A serine at the head of a short helix was the landmark of this site on a carrier domain-containing protein from Planctomycetia. The binder was a nanobody, numbered here sequentially along its chain. All structures and binding changes are predictions of a computational model rather than observations.

Target: MRTTDELLEALGNVVRQTFPDRDFPDSVDLDTRAFGDLGLASIDLVVLAERLDAHFGRRLPFGVFLKGLRDRGAEDLSLGDLVAFLQQHAG

Starting nanobody: EVQLVESGGGLVQAGGFLRLSCELRGSTFSRNIMAWFRQAPGKEREFVAGMDWEGNTSEFVKGRFTISRDNAKSTVYLQMSSLKPEDTAIYFCARVEGDGNKLGFGGDPYWGRGTQVTVSS

The predicted pose of the binder on its target:
Amino acid sequence: MRTTDELLEALGNVVRQTFPDRDFPDSVDLDTRAFGDLGLASIDLVVLAERLDAHFGRRLPFGVFLKGLRDRGAEDLSLGDLVAFLQQHAG
Amino acid sequence: EVQLVESGGGLVQAGGFLRLSCELRGSTFSRNIMAWFRQAPGKEREFVAGMDWEGNTSEFVKGRFTISRDNAKSTVYLQMSSLKPEDTAIYFCARVEGDGNKLGFGGDPYWGRGTQVTVSS
């Protein structure tokens, strides 16, 4: 089982590797927002989801995760939301 | 029934260009995320380029491949230039269903049958 810190580090690395031409903050935390802070768009989340599947070697249910956020009225997601999702499904 | 119809592939010399087309049928095109992936023999399928409903793009073959769309024709295009032998692959169109919200997309991509691109030296 991976710790929160390990997953956050892995997630940050995957984001930077996926979009090497973008200016991301030097450090990220659990409160960092995908749209508002990292400037990602919905197409970027599709790409990121595919890269995370590859990184963890399994299909992760991103559609269910995003729908859950949207159903609760969310308009963005945090890296903390993603880490919790990964803890549940990538184990 | 949702259907993706790819076309425009073929054999081309290195340094050449091609334009791939993918028409989405049986679904509302303007709310979907449309993307191109490719798979070379013996390799995993990889993302090439994509565009969401707001017109944001992600393009992984920098400076050589450009994605665009024509909503009136329900068609997404991949303009390929400066082609190299390593671009040889089956190119797949994919769509991810959306509802117009930034978080309102989900489910597995719907994959086209693919179109072969072969770049000879």

That serine, the target's Ser42, led into Ile43, Val46 and Val47, which met the nanobody's CDR1, CDR2 and framework. CDR3 reached across to the target's Phe35, Leu66 and Arg70. Each trial changed the nanobody, starting from the running best.

## Trial 1: position 103

Valine went in place of CDR3's Leu103, which lay against the target's Phe35, Arg70, Ala74, Glu75 and Asp76. Predicted binding was about the same, and leucine stayed. Valine kept only Phe35 and Asp76, suggesting that the outer contacts added little.

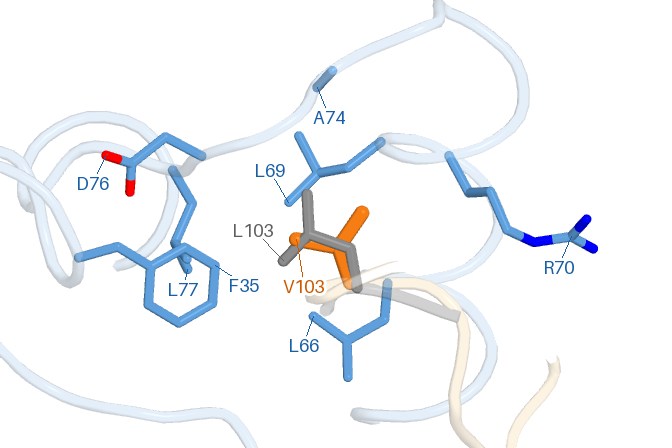
Valine in place of Leu103 near Phe35, Arg70 and Asp76, with the old side chain gray, the new one orange and target residues blue. Here and below, any dashes link polar atoms that lie close in one sampled model; the text follows the consensus of the predictions, so the two can differ.

## Trial 2: positions 50, 52 and 106

This trial put tyrosine in place of Gly50 and tryptophan in place of Asp52 in CDR2, plus serine in place of CDR3's Gly106. The glycines grazed the target's Ile43 and Gly63, respectively, while Asp52 hydrogen-bonded to the backbone of Ser42 and Ile43. The variant was far less likely to bind, by the model, and was dropped. No reliable pose emerged. Aspartate suits the exposed amides at a helix's start, and two large rings may have crowded that spot, though no change was tested alone.

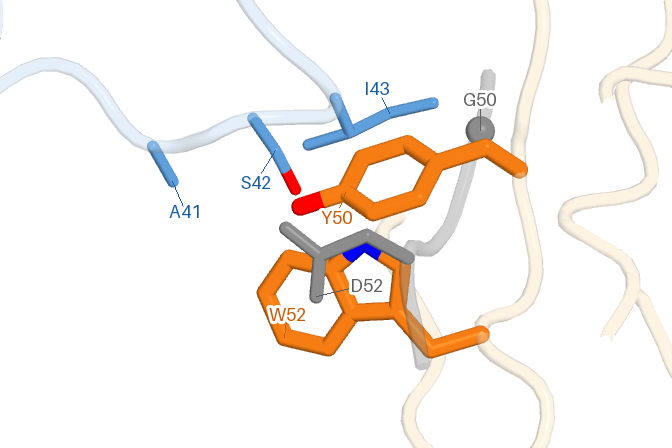
Tryptophan in place of Asp52 and tyrosine in place of Gly50, with target Ala41, Ser42 and Ile43.

## Trial 3: position 103

Phenylalanine went in place of Leu103, beside the target's Phe35. The change was computed to be unfavorable and was discarded. The ring added target Leu69 and Leu77, but the binder's Asp52 lost Ile43, and its Arg45 neared the like-charged target Arg59. Those disturbances perhaps outweighed the extra packing.

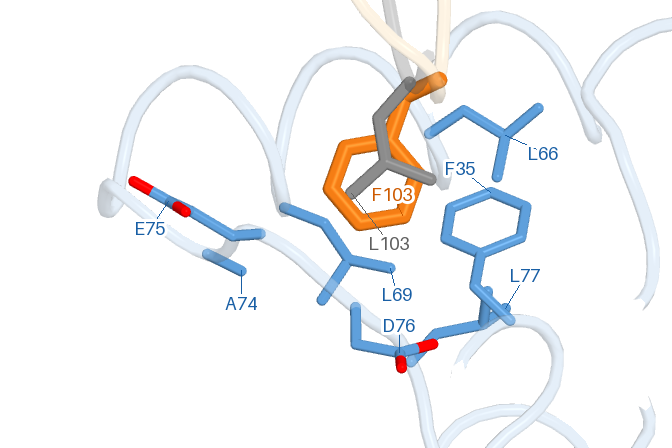
Phenylalanine in place of Leu103, with target Phe35, Leu69 and Leu77.

## Trial 4: positions 107 and 108

CDR3 took threonine in place of Gly107, which brushed the target's Gly63, and isoleucine in place of Asp108, which formed a salt bridge with Arg59. The pair was computed to be roughly neutral and was not kept. Threonine reached target Phe62, while isoleucine found no stable partner. Either the bridge mattered little or the new packing offset its loss.

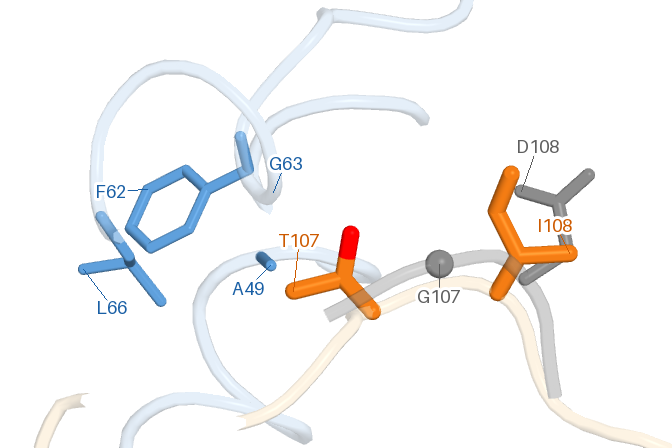
Threonine in place of Gly107 and isoleucine in place of Asp108 near target Phe62 and Gly63, with the old binder superposed on the new pose.

## Trial 5: positions 58 and 102

Valine went in place of CDR2's Ser58, which skimmed the target's Phe19, Arg22, Ile43, Asp44 and Val47. Arginine went in place of CDR3's Lys102, which touched Phe35 and bonded through its backbone to Ser42. This design was predicted to bind better and became the running best. Arginine repeated lysine's contacts, while valine settled against Phe19, Ile43 and Val47, a greasy patch that plausibly suited it better than a hydroxyl.

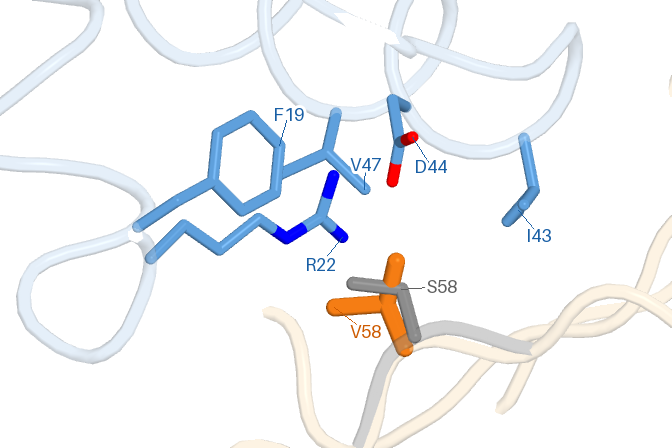
Valine in place of Ser58, with target Phe19, Ile43 and Val47.

## Trial 6: position 96

Tyrosine went in place of CDR3's Val96, by then only just touching the target's Val46. The change was computed to be favorable and was carried forward. The ring rested on Val46, probably filling space that valine had left open.

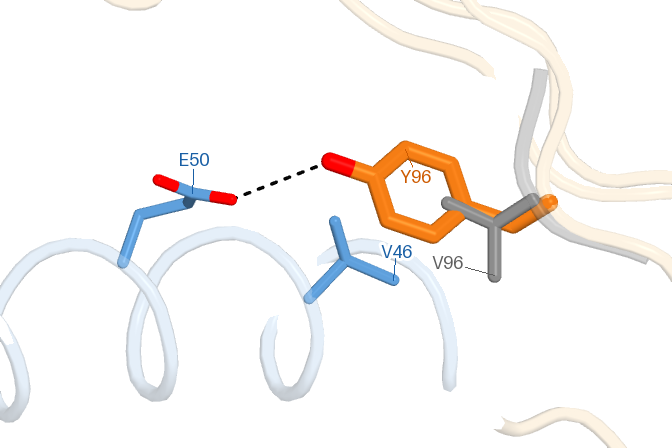
Tyrosine in place of Val96, with target Val46 and Glu50.

## Trial 7: position 96

Next came alanine in place of Tyr96, the ring covering the target's Val46. The variant was predicted to bind far worse, so tyrosine stayed. Alanine made no lasting contact, and the binder's Leu103 lost target Arg70. Alanine, valine and tyrosine thus ranked by size, consistent with a gap that needed filling.

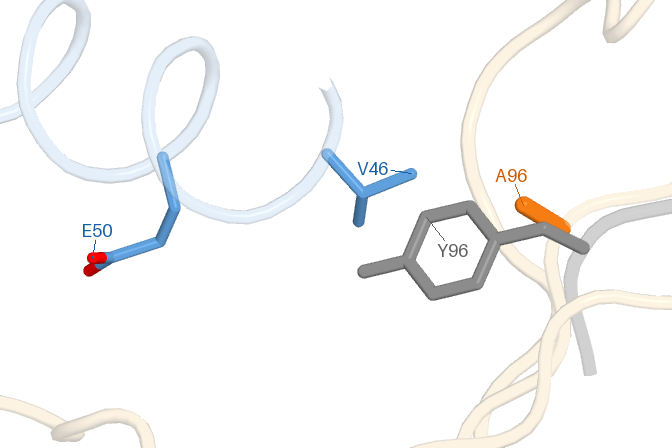
Alanine in place of Tyr96, with target Val46 and Glu50.

## Trial 8: position 102

Lysine returned in place of Arg102, which contacted the target's Phe35 and Ser42. Predicted binding hardly moved, and arginine was retained. Lysine made the same contacts, which pointed to the binder's Val58 as the source of the gain in trial 5.

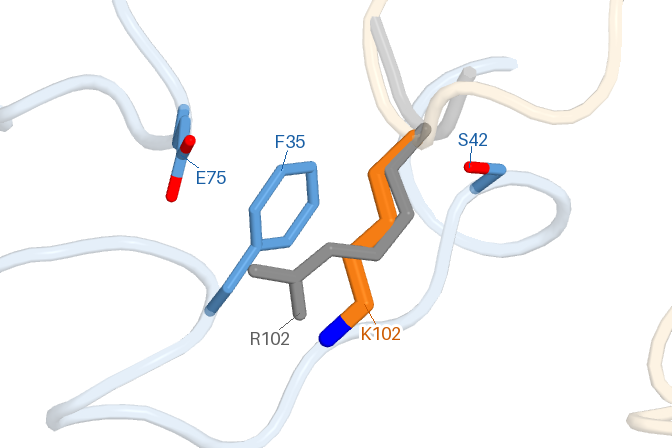
Lysine in place of Arg102, with target Phe35, Ser42 and Glu75.

## Trial 9: positions 103 and 106

Tyrosines went in place of Leu103, beside the target's Phe35, and Gly106, which skirted Gly63. By the model, the variant was about as likely to bind, and the running best stood. Tyr103 hydrogen-bonded to the backbone of target Ala74 and Asp76. Tyr106 lay against target Leu66, Lys67 and Arg70, also bonding to the last. The richer contacts did not explain the flat result.

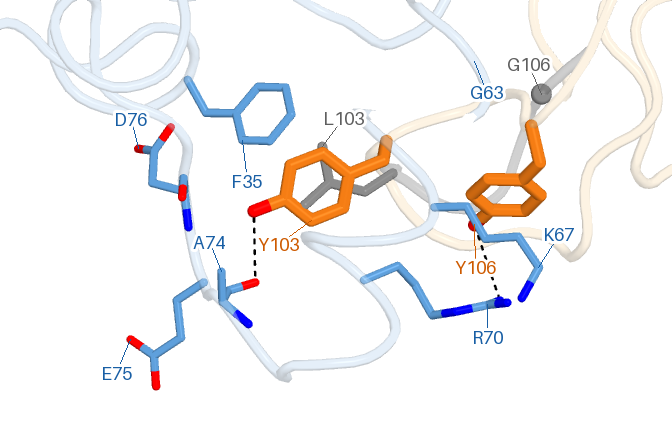
Tyrosines in place of Leu103 and Gly106, with target Phe35, Lys67, Arg70, Ala74 and Asp76.

## Trial 10: positions 105 to 107

CDR3 took tryptophan in place of Phe105, serine in place of Gly106 and tyrosine in place of Gly107. Phe105 had sat against the target's Ser42, Leu45, Val46 and Leu66, with both glycines grazing Gly63. The result was more likely to bind, by the model, and became the running best.

Trp105 kept the three hydrophobic partners, and Ser106 made no steady contact. Tyr107 spread over target Ala49, Glu50, Asp53, Arg59 and Phe62, hydrogen-bonding to all but Phe62, while the binder's Asp108 lost its salt bridge. Covering that surface may have helped, but the three changes shared the credit.

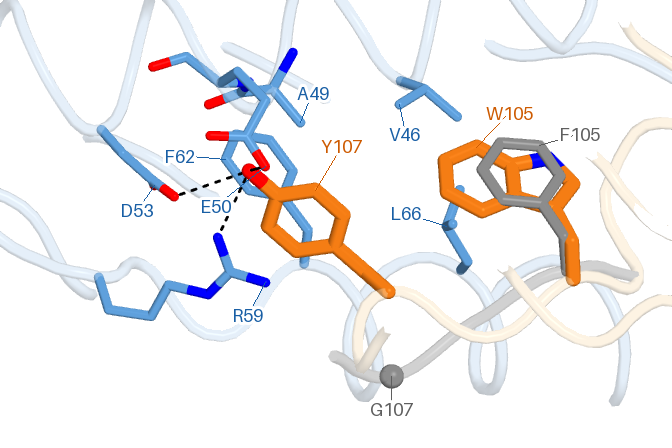
Tyrosine in place of Gly107 and tryptophan in place of Phe105, with target Val46, Glu50, Asp53, Arg59, Phe62 and Leu66.

## Trial 11: positions 54 and 101

Serine went in place of CDR2's Glu54, which had no regular partner, and arginine in place of CDR3's Asn101, which touched the target's Arg70. The pair was computed to be about neutral and was left behind. Neither newcomer held a contact, so both positions seemed peripheral.

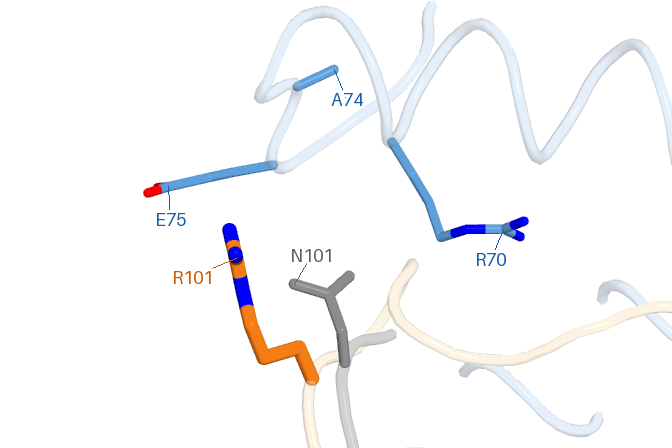
Arginine in place of Asn101, with target Arg70, Ala74 and Glu75.

## Trial 12: positions 33 and 50

Valine went in place of CDR1's Ile33, which leaned on the target's Ser42 and Val46, and aspartate in place of Gly50, near Ile43. Computed to be strongly unfavorable, the pair was dropped. The model found no dependable pose. Crowding a charge against Ile43 was one possible cause, and shortening the binder's Ile33 another.

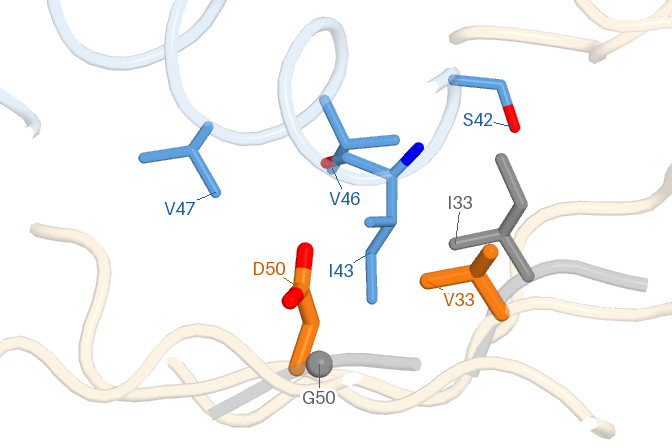
Valine in place of Ile33 and aspartate in place of Gly50, with target Ser42, Ile43 and Val46.

## Trial 13: positions 52 and 53

CDR2 took leucine in place of Asp52, which bonded to the target's Ser42 and Ile43 backbone, and serine in place of Trp53, which rested on Ser42. This variant was predicted to bind much worse and was set aside. Neither new residue kept a contact. Leucine's side chain cannot accept hydrogen bonds, although losing the tryptophan may also have mattered.

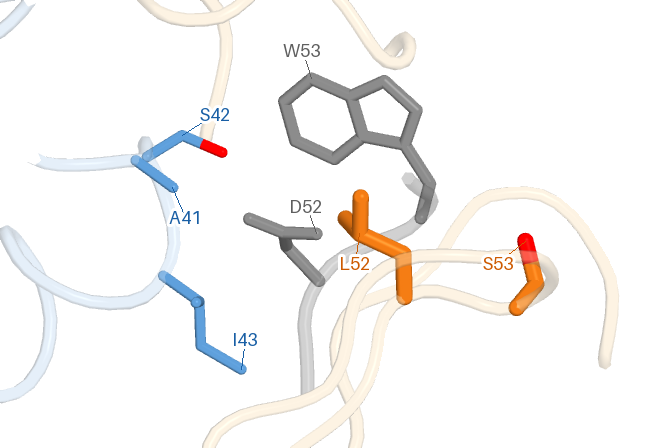
Leucine in place of Asp52 and serine in place of Trp53, with target Ala41, Ser42 and Ile43.

## Trial 14: positions 50, 101 and 107

Arginine went in place of Gly50, near the target's Ile43, and leucines in place of Asn101, on Arg70, and Tyr107, on the patch around Glu50. The design was far less likely to bind, by the model, and was discarded. The pose shifted: Arg50 paired with target Asp44 but approached the like-charged Arg22, Leu101 grazed Phe35, and Leu107 moved to Ser42 and Leu66. As in trials 2 and 12, position 50 may have lacked room for a large side chain.

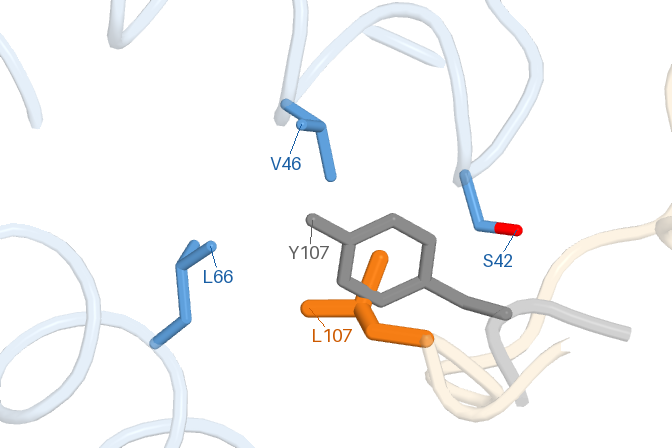
Leucine in place of Tyr107 near target Ser42, Val46 and Leu66, with the old binder superposed on the new pose.

## Trial 15: positions 105 and 107

Phenylalanine went in place of Trp105, on the target's Leu45, Val46 and Leu66, and leucine in place of Tyr107, with its many hydrogen bonds. The variant was predicted to bind about equally well, and the running best stood. Phe105 regained target Ser42, while Leu107 covered Val46, Ala49, Phe62, Gly63 and Leu66. Nonpolar packing apparently could substitute for those bonds, making Leu107 an unlikely sole cause of trial 14's outcome.

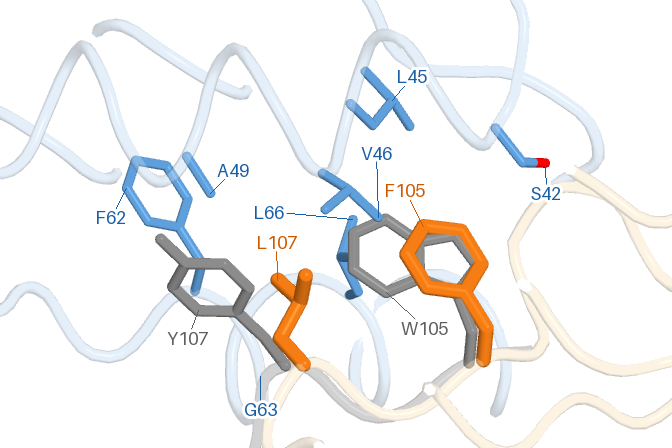
Leucine in place of Tyr107 and phenylalanine in place of Trp105, with target Val46, Ala49, Phe62 and Leu66.

## Trial 16: position 57

Alanine went in place of CDR2's Thr57, which brushed the target's Arg22 and Ile43. The change was computed to be essentially neutral and was not kept. Alanine still grazed Ile43, and this position seemed to contribute little.

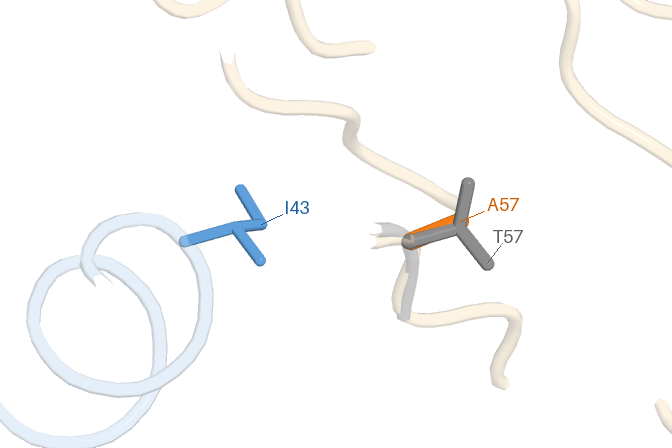
Alanine in place of Thr57, with target Ile43.

## What the target wanted

The overall best came from trial 10 and was predicted to bind far better than the start, with a confidently modelled interface. It carried Val58, Tyr96, Arg102, Trp105, Ser106 and Tyr107.

Final nanobody: EVQLVESGGGLVQAGGFLRLSCELRGSTFSRNIMAWFRQAPGKEREFVAGMDWEGNTVEFVKGRFTISRDNAKSTVYLQMSSLKPEDTAIYFCARYEGDGNRLGWSYDPYWGRGTQVTVSS

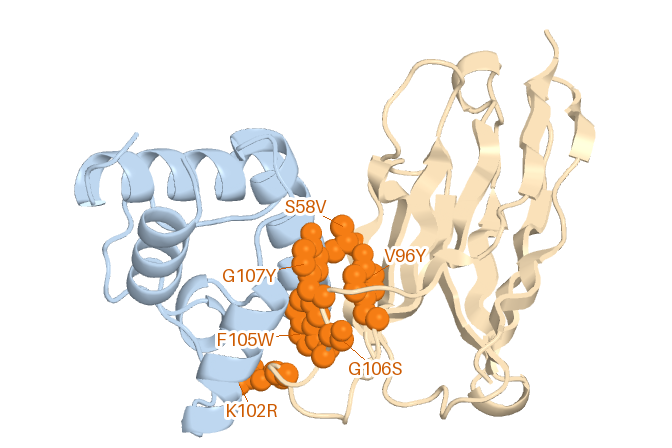
The final complex, with the target pale blue, the binder pale orange and side chains that differ from the start as orange spheres.

The predictions favored covering the target's hydrophobic helix faces: valine at binder position 58 against Phe19, Ile43 and Val47, tyrosine at 96 over Val46, and an aromatic at 105 against Leu45 and Leu66. At 107, tyrosine or leucine could cover Ala49 and Phe62. Position 102 accepted lysine or arginine, and extra contacts from 103 brought no gain.

They also favored keeping the binder's Ile33, Gly50, Asp52 and Trp53 around the target's Ser42 and Ile43, though these were only ever changed in combinations. They argued against bulk or charge at 50, losing the hydrogen-bond acceptor at 52, alanine at 96 and phenylalanine at 103.